# Fitting an antibody to a helical face of 2-hydroxymuconate tautomerase

How do you grip a surface that is acidic in one place and greasy right beside it? Our site on 2-hydroxymuconate tautomerase is mostly helical, with carboxylates that need water or polar partners lying next to leucines, valines and alanines that favor burial. Our binder, an antibody Fv, has to accommodate both.

Here is the target: MPFARLTMSLDLPVDQRRDLCNELTDLIASALGKRRELTSVLMEVMDVHHWTVGGTDQPTAAHLEVCVTAGTNTEEQKAVFMVGAMALLRSALPDLNPATYIVVKEHPGTDWGYDGRSQADRARRRG

And here is our starting design: VH: QVQLVQSGAEVKKPGSSVKVSCKASGGSFSRSSIHWVRQAPGQGLEWIGRIDPAYGETNYNQKFKGRATITADKSTSTAYMELSSLRSEDTAVYYCARGYLRYSYFFAYWGQGTLVTVSS VL: QIQLTQSPSSLSASVGDRVTITCSASSSDGLIYWYQQKPGKAPKAWIYYAFILASGVPSRFSGSGSGTDYTLTISSLQPEDFATYYCQQAESTPATFGGGTKVEIK

Here is the predicted structure of the unmutated complex.
Amino acid sequence: MPFARLTMSLDLPVDQRRDLCNELTDLIASALGKRRELTSVLMEVMDVHHWTVGGTDQPTAAHLEVCVTAGTNTEEQKAVFMVGAMALLRSALPDLNPATYIVVKEHPGTDWGYDGRSQADRARRRG
Amino acid sequence: QVQLVQSGAEVKKPGSSVKVSCKASGGSFSRSSIHWVRQAPGQGLEWIGRIDPAYGETNYNQKFKGRATITADKSTSTAYMELSSLRSEDTAVYYCARGYLRYSYFFAYWGQGTLVTVSS
Amino acid sequence: QIQLTQSPSSLSASVGDRVTITCSASSSDGLIYWYQQKPGKAPKAWIYYAFILASGVPSRFSGSGSGTDYTLTISSLQPEDFATYYCQQAESTPATFGGGTKVEIK
């Protein structure tokens, strides 16, 4: 159900990208209580021509956004996810600036879905 | 499948050195750091240090800095830990370990351990 | 250096009991990991990122906690769960382990 977009400034070897994707999927499932098999992760590598923190170019940078349905996660779950996600990114990437952002994007259940059905529709059918 | 196979048990005299080997197979040798952890008889686990086999970068627990040397040989997929100026309290099982990601400290894979006994 | 304090250092419990092991960190730098070690064997990866069971770990095990305080729970103790359990942190160098909790079956 969740969709995650991870943007990185460094390309990783294929097996490292696979392991990072798997650990991120596991962390989303466990910390945010989401079904692993419905967790979609998009990993992007971007050239760092203009990736800055405090106006200073960053040789290594990352940004993570995770879309979830509003009302399905507590503040504590989101805080734990942010701690774990930052540790995960540091396991894959050297020298990340502390101002690396992990964003939990909450959407109204009417405004997103999968397989052509909104999350609000899926919630009504479950009862 | 990743495997870590270590060299056999050793008996050493105080003041000497020991060099333990750890051969990695079933995956890329340079995939992630190789760590060394020891366990004295009846005691807990103590991290010694690590090496990144791709770049040769090392980090050591300050307790062992100056006595421990960790190296790697890409051509044989083997890491080594050498401990010098051995004392009786260095008697322990020495493990090599690694995770999935280059800088991971979660040890998904462990060697079988190498008993080093330091006695006169 | 971050110190990890595990408690209890040992416990005895009956098959079927709920068992809880705690790990307290001296500062709150990141999530912790758990390992299981049986006598004469290398440690096994057990729980990572405080919550995620490693491959092959039975579902009766769970991890919880945040900040400085973490737990490992066995919902219904089985004879094969006799082992020593270690927590670990690695967000601050050097990586450190808790002192271990030995679980014995009555």
């Amino acid at each position: 159900m969740p969709f995650a977009r991870l943007t990185m400034s460094l390309d990783l070897p294929v097996d490292q990208r696979r392991d990072l994707c798997n650990e991120l999927t596991d962390l989303i499932a466990s910390a945010l209580g989401k079904r692993r098999e419905l967790t979609s992760v998009l990993m992007e590598v971007m050239d760092v021509h203009h990736w800055t923190v405090g106006g200073t170019d960053q040789p290594t940078a990352a940004h993570l956004e995770v879309c979830v349905t509003a009302g399905t996660n507590t503040e504590e779950q989101k805080a734990v996810f942010m701690v774990g996600a930052m540790a995960l990114l540091r396991s894959a990437l050297p020298d990340l600036n502390p101002a690396t952002y992990i964003v939990v994007k909450e959407h109204p259940g009417t405004d997103w879905g999968y397989d052509g059905r909104s999350q609000a529709d899926r919630a009504r059918r479950r009862g | 499948q990743v495997q870590l196979v270590q060299s056999g048990a050793e008996v050493k005299k105080p003041g000497s050195s020991v060099k333990v080997s750890c051969k990695a197979s079933g995956g890329s040798f340079s995939r992630s750091s190789i760590h060394w952890v020891r366990q004295a008889p009846g005691q807990g686990l103590e991290w010694i240090g690590r090496i990144d086999p791709a770049y040769g970068e090392t980090n050591y627990n300050q307790k062992f800095k100056g006595r421990a040397t960790i190296t790697a040989d890409k051509s044989t997929s083997t890491a080594y830990m050498e401990l010098s100026s051995l004392r009786s309290e260095d008697t322990a099982v020495y493990y090599c370990a690694r995770g999935y990601l280059r800088y991971s400290y979660f040890f998904a894979y462990w060697g079988q351990g190498t008993l080093v006994t330091v006695s006169s | 250096q971050i110190q990890l304090t595990q408690s209890p250092s040992s416990l005895s419990a009956s098959v079927g009991d709920r068992v809880t092991i705690t790990c307290s960190a001296s500062s709150s730098d990141g999530l912790i990991y758990w390992y299981q070690q049986k006598p004469g064997k290398a440690p096994k990866a057990w729980i990572y990122y405080a919550f995620i069971l490693a491959s092959g770990v039975p579902s009766r095990f769970s991890g919880s906690g945040s900040g400085t305080d973490y737990t490992l729970t066995i919902s219904s103790l089985q004879p094969e769960d006799f082992a020593t359990y270690y927590c670990q942190q690695a967000e601050s160098t050097p990586a450190t382990f808790g002192g271990g909790t030995k679980v014995e079956i009555k």

Every structure and binding effect we discuss is a model's prediction, and none comes from experiment. Residues are numbered sequentially along each chain, without an antibody numbering scheme. We compare each mutant with the reference, the best design so far, and carry its edits forward only if it beats that design.

## 1. Light-chain Gly30 to Leu

We begin in CDR-L1, where this glycine just grazes target Val83. In terms of binding, leucine presumably makes the binder far inferior to the reference. No reliable pose emerges. Perhaps there is little room here, or the loop needs glycine's backbone freedom.

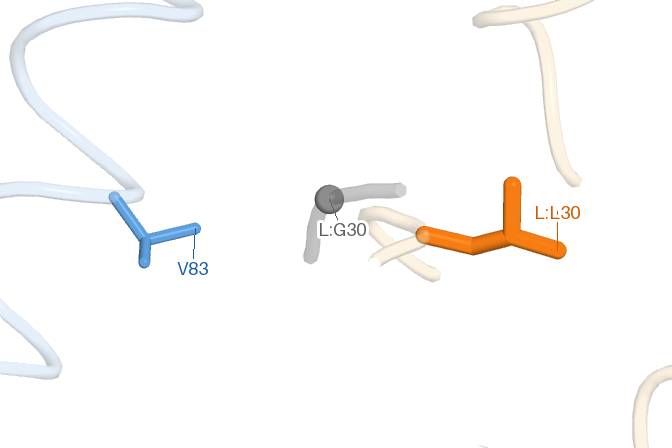
Light-chain Gly30 to Leu beside target Val83, with the old residue gray, the new one orange and the target blue. Each close-up shows one of several predicted models, with close polar atoms joined by dashes; the text goes by what most predictions agree on, which may be fewer bonds.

## 2. Heavy-chain Arg31 to Gln, light-chain Ile52 to Tyr

The arginine makes a salt bridge with target Asp19 and a backbone hydrogen bond to Gln16. The isoleucine rests on target Asp26, Leu27 and Ser30. Computationally, this mutant binds very unfavorably compared with the reference. Its contacts are uncertain, and either lost charge or added bulk could be responsible.

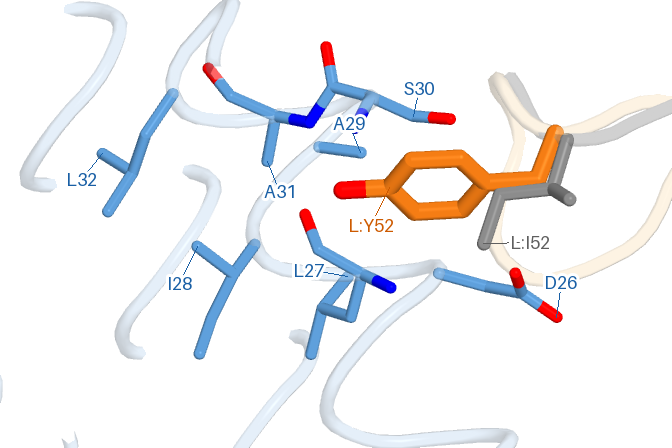
Light-chain Ile52 to Tyr, laid onto the reference pose, near target Asp26, Leu27 and Ser30.

## 3. Heavy-chain Arg102 to Thr, light-chain Gly30 to Tyr

This CDR-H3 arginine has a backbone hydrogen bond to target Gln16, while the glycine skims target Val83. The modelled mutant looks like a much worse binder than the reference. We cannot place it confidently, but replacing the glycine is again a plausible cause.

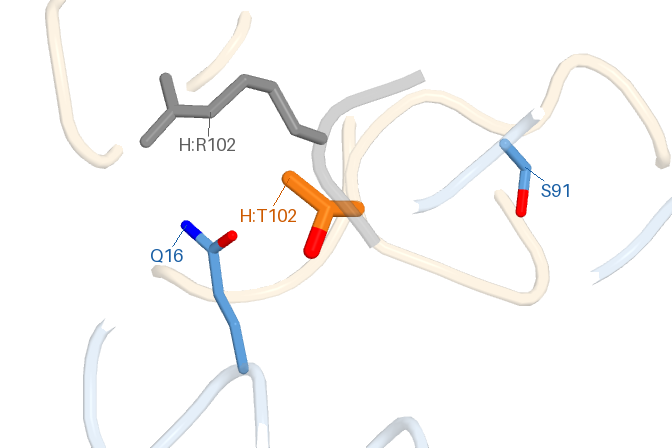
Heavy-chain Arg102 to Thr, with target Gln16 and Ser91.

## 4. Heavy-chain Tyr100 to Phe

Now we remove just a hydroxyl, from a tyrosine that lies against target Asp19 and makes a backbone hydrogen bond to Gln16. Against the reference, the mutant loses heavily on predicted affinity. It has no dependable pose, and the old contacts do not explain so large a loss. Possibly this acidic neighborhood prefers a side chain with a polar tip.

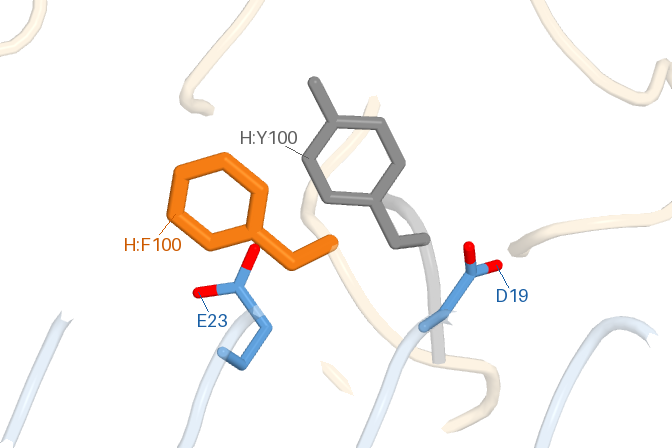
Heavy-chain Tyr100 to Phe, with target Asp19 and Glu23.

## 5. Heavy-chain Arg31 to Lys, light-chain Tyr49 to Ala

The arginine pairs with target Asp19. The tyrosine, in CDR-L2, hydrogen-bonds to target Glu23 and covers Leu27 and Leu88. With these edits, interaction with the target is expected to be strongly disfavored. The binding geometry is unresolved. Lysine keeps the charge, so we might suspect the missing ring, though the edits are not tested separately.

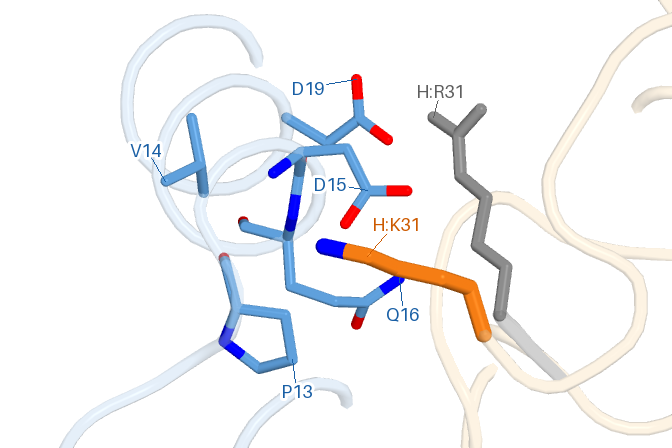
Heavy-chain Arg31 to Lys, overlaid on the reference pose, near target Asp15, Gln16 and Asp19.

## 6. Heavy-chain Leu101 to Gln and Tyr103 to Ala

The leucine nestles among target Gln16, Asp19, Leu20, Ser91 and Ala92. The tyrosine lies along target Ser91 through Pro94, bonding backbone to backbone with Ser91. Predicted recognition of the target is far poorer than in the reference. No convincing complex forms in the model, probably because the pair strips nonpolar surface from CDR-H3.

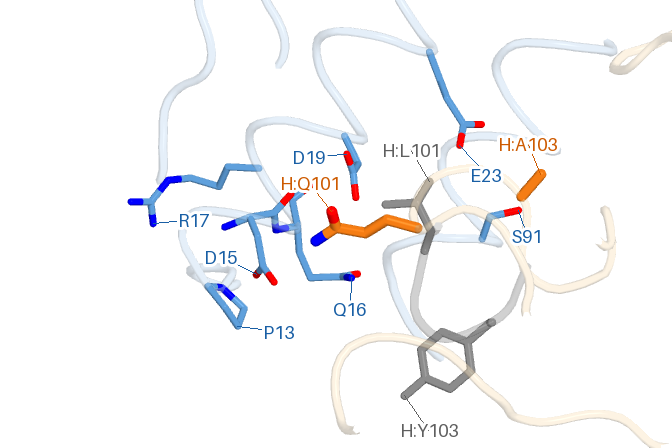
Heavy-chain Leu101 to Gln and Tyr103 to Ala, placed on the reference pose, near target Gln16, Asp19 and Ser91.

## 7. Heavy-chain Leu101 to Thr, light-chain Tyr48 to His

The leucine reaches between target Leu20 and Ala92, while this framework tyrosine leans on target Glu23 and hydrogen-bonds to Asp26. These edits presumably leave binding far inferior to that of the reference. We have no trustworthy new contacts, but both replacements are shorter and may fail to reach their partners.

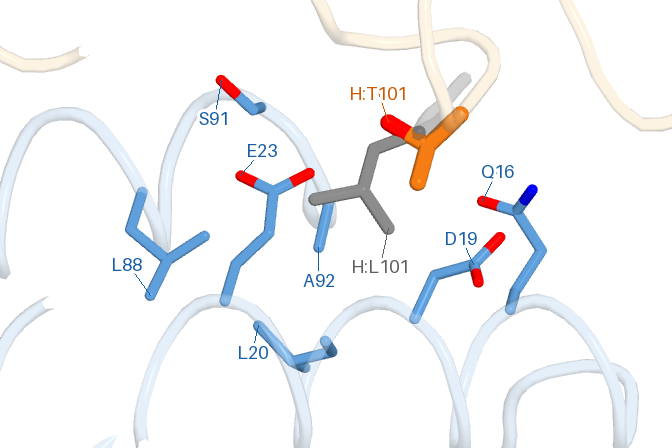
Heavy-chain Leu101 to Thr, laid onto the reference pose, near target Leu20, Ser91 and Ala92.

## 8. Heavy-chain Arg102 to His, light-chain Tyr49 to Leu

The arginine bonds to target Gln16, and the tyrosine meets target Glu23, Leu27 and Leu88. In the computation, binding compares very unfavorably with the reference. The pose remains in doubt. Leucine is greasy but lacks tyrosine's flat ring and hydroxyl, which may be part of the cost.

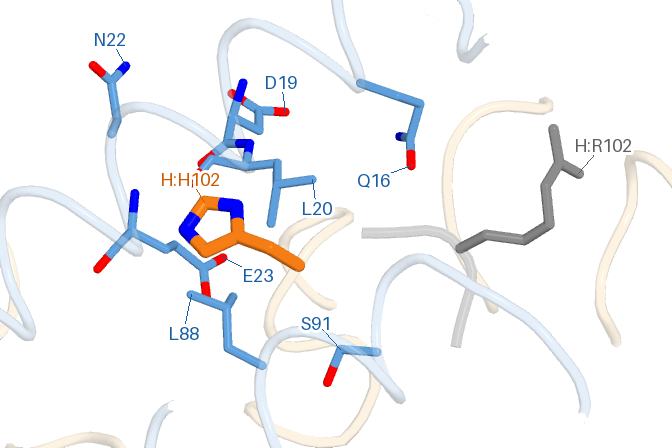
Heavy-chain Arg102 to His, overlaid on the reference pose, near target Gln16, Asp19 and Glu23.

## 9. Light-chain Gly30 to Leu and Leu31 to Ile

The glycine brushes target Val83, and its neighbor sits against target Val83 and Gly84. This mutant looks, by prediction, like a far weaker binder than the reference. It finds no clear pose. The glycine edit is already costly alone, so we learn only that isoleucine does not rescue it.

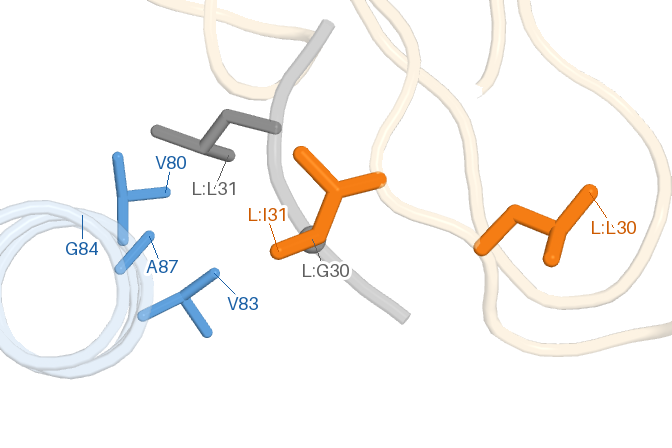
Light-chain Gly30 to Leu and Leu31 to Ile, with target Val80, Val83, Gly84 and Ala87.

## 10. Light-chain Gly30 to Ile and Ile52 to Lys

Again we edit the glycine near target Val83, now with the isoleucine that covers target Asp26, Leu27 and Ser30. The mutant loses to the reference by a wide margin on computed affinity. Its placement is uncertain. A branched residue may strain CDR-L1, and lysine may be a poor cover for target Leu27.

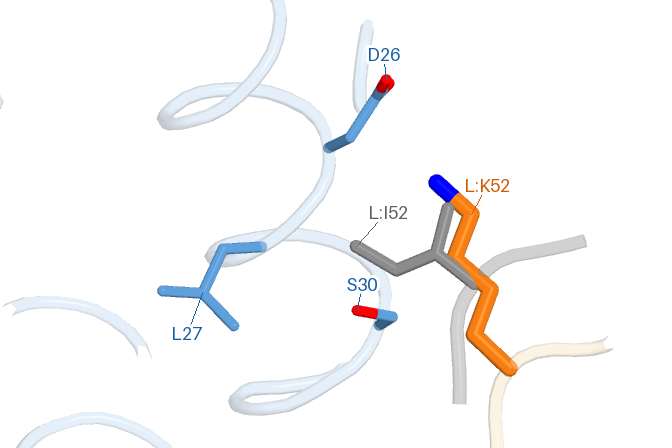
Light-chain Ile52 to Lys, with target Asp26, Leu27 and Ser30.

## 11. Heavy-chain Tyr100 to Thr and Leu101 to Thr

Both old residues touch target Gln16 and Asp19, and the leucine extends to Leu20, Ser91 and Ala92. Interaction with the target is predicted to be sharply disfavored. We get no firm geometry, but small threonines plausibly leave this part of the interface underfilled.

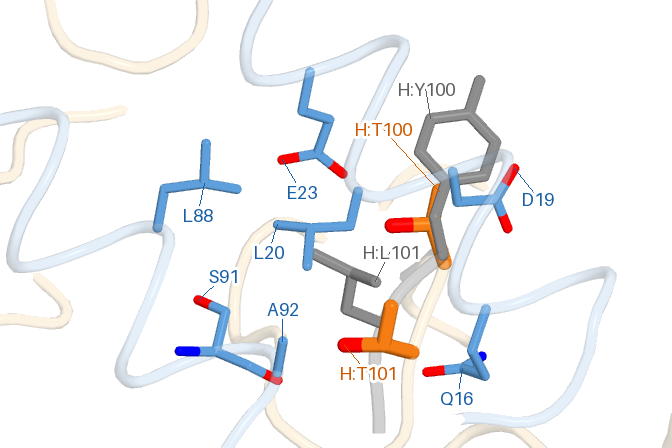
Heavy-chain Tyr100 to Thr and Leu101 to Thr, placed on the reference pose, near target Gln16, Asp19 and Leu20.

## 12. Heavy-chain Arg31 to Tyr and Arg102 to Val

Both arginines make backbone hydrogen bonds to target Gln16, and the first also pairs with Asp19. Modelled recognition is much poorer than in the reference. Without a credible pose, we can only infer that removing positive charge beside an acidic helix is costly.

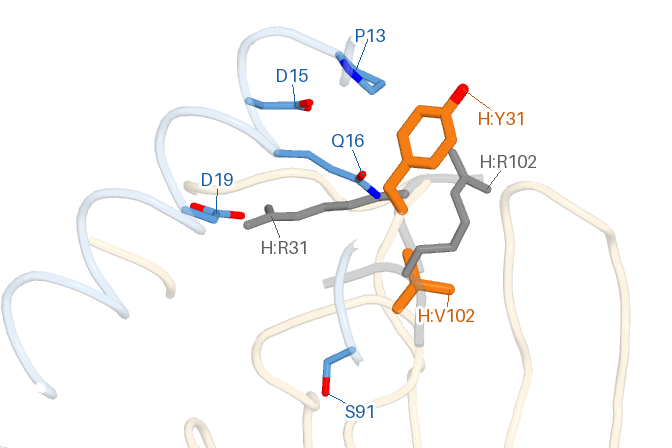
Heavy-chain Arg31 to Tyr and Arg102 to Val, with target Asp15, Gln16 and Asp19.

## 13. Light-chain Leu31 to Gln and Glu91 to Lys

The leucine contacts target Val83 and Gly84, and the CDR-L3 glutamate rests on target Ala87. Together, the edits presumably make a far inferior binder to the reference. New contacts cannot be assigned. An amide may suit this nonpolar patch badly, or the charge reversal may disturb its surroundings.

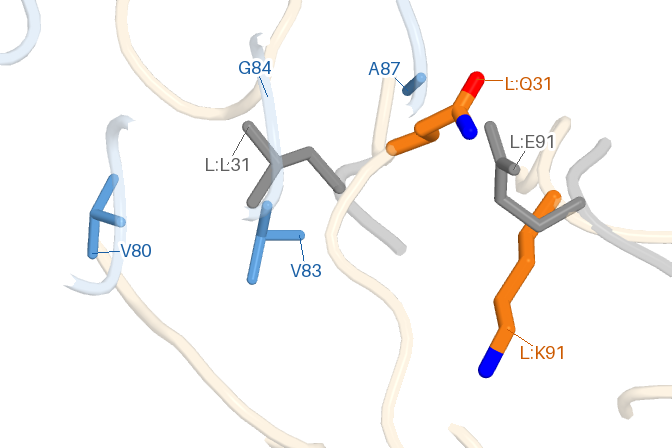
Light-chain Leu31 to Gln and Glu91 to Lys, laid onto the reference pose, near target Val83, Gly84 and Ala87.

## 14. Heavy-chain Tyr103 to Val, light-chain Tyr49 to Val

The heavy-chain tyrosine covers target Ser91 through Pro94, and the light-chain one meets target Glu23, Leu27 and Leu88. Computationally, the mutant binds much less favorably than the reference, which is still our starting design. Its pose is unsettled, and valine probably cannot span the surfaces these rings cover.

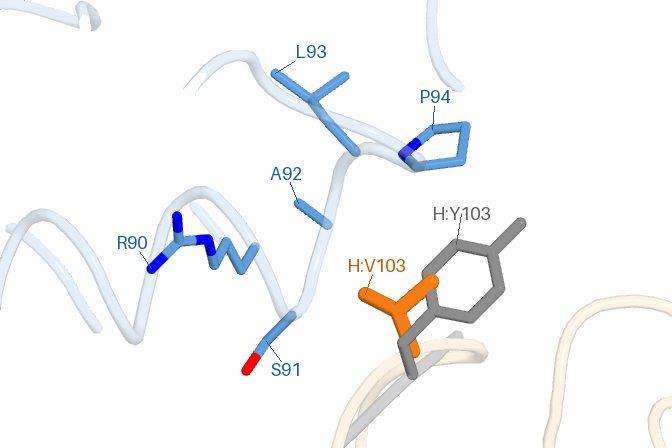
Heavy-chain Tyr103 to Val, overlaid on the reference pose, near target Arg90 through Pro94.

## 15. Heavy-chain Tyr100 to Arg and Arg102 to Lys

Both old residues make backbone hydrogen bonds to target Gln16, and the tyrosine lies against Asp19. In the model, this mutant looks like a far better binder than the reference, so we carry both edits forward.

The new residues keep those same contacts. Elsewhere, heavy-chain Arg31 gains contact with target Pro13 and loses its salt bridge to Asp19. These changes hardly explain so large a gain. The added positive charge may complement the acidic helix, and arginine has a long reach and a polar tip, a combination that phenylalanine and threonine lack. Still, we cannot credit either edit alone.

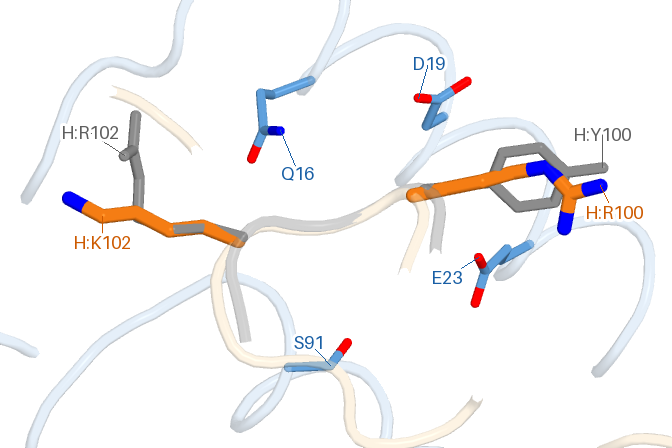
Heavy-chain Tyr100 to Arg and Arg102 to Lys, with target Gln16, Asp19, Glu23 and Ser91.

## 16. Light-chain Asp29 to Ser

This CDR-L1 aspartate makes only glancing contact with target Val83. Against the new reference, the mutant wins on predicted affinity, and we keep the edit. Serine has no persistent target contact, while light-chain Ile52 regains its original contact with target Leu27. The benefit may be indirect, through less negative charge near an acidic target or a small adjustment of the loop.

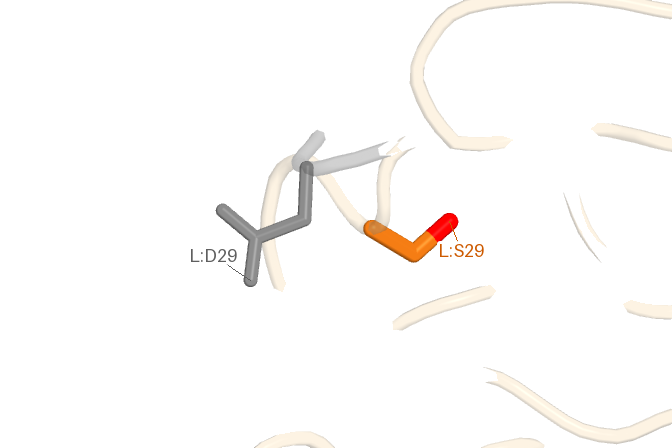
Light-chain Asp29 to Ser, with no target residue close enough to be drawn.

## What this target wants

Our best design combines heavy-chain Tyr100 to Arg and Arg102 to Lys with light-chain Asp29 to Ser. It is predicted to bind far better than the start, through a confidently modelled interface.

Here is its sequence: VH: QVQLVQSGAEVKKPGSSVKVSCKASGGSFSRSSIHWVRQAPGQGLEWIGRIDPAYGETNYNQKFKGRATITADKSTSTAYMELSSLRSEDTAVYYCARGRLKYSYFFAYWGQGTLVTVSS VL: QIQLTQSPSSLSASVGDRVTITCSASSSSGLIYWYQQKPGKAPKAWIYYAFILASGVPSRFSGSGSGTDYTLTISSLQPEDFATYYCQQAESTPATFGGGTKVEIK

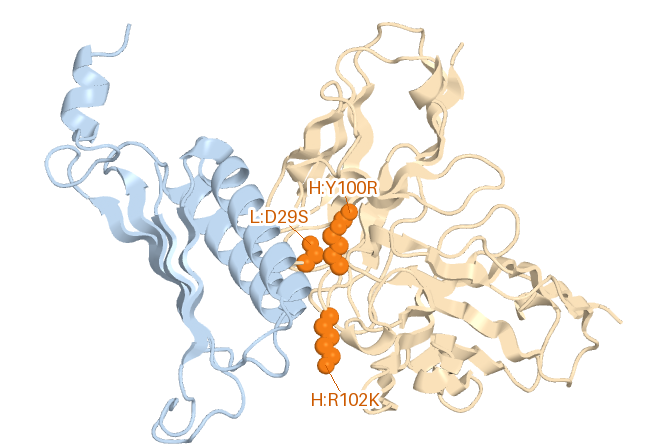
The final complex, with the target pale blue, the binder pale orange and the side chains that differ from the start as orange spheres.

On the heavy chain, the predictions favor positive side chains around a hydrophobic anchor. Heavy-chain Arg31, Arg100 and Lys102 all make backbone hydrogen bonds to target Gln16, and Arg31 now forms a salt bridge with target Asp15. Heavy-chain Leu101 fills the space between target Leu20 and Ala92, while heavy-chain Tyr103 lies along target Ser91 through Pro94.

On the light chain, they favor aromatic and aliphatic cover. Light-chain Tyr49, Phe51 and Ile52 converge on target Leu27, light-chain Leu31 covers target Val83, and light-chain Tyr48 hydrogen-bonds to target Asp26. At the edge, they prefer a neutral serine to aspartate at light-chain position 29, with glycine beside it.

They argue against putting bulk at light-chain Gly30 or phenylalanine at heavy-chain position 100. More tentatively, since those edits come in pairs, they argue against shrinking the hydrophobic anchors, making them polar, or removing positive charge from the heavy-chain loops.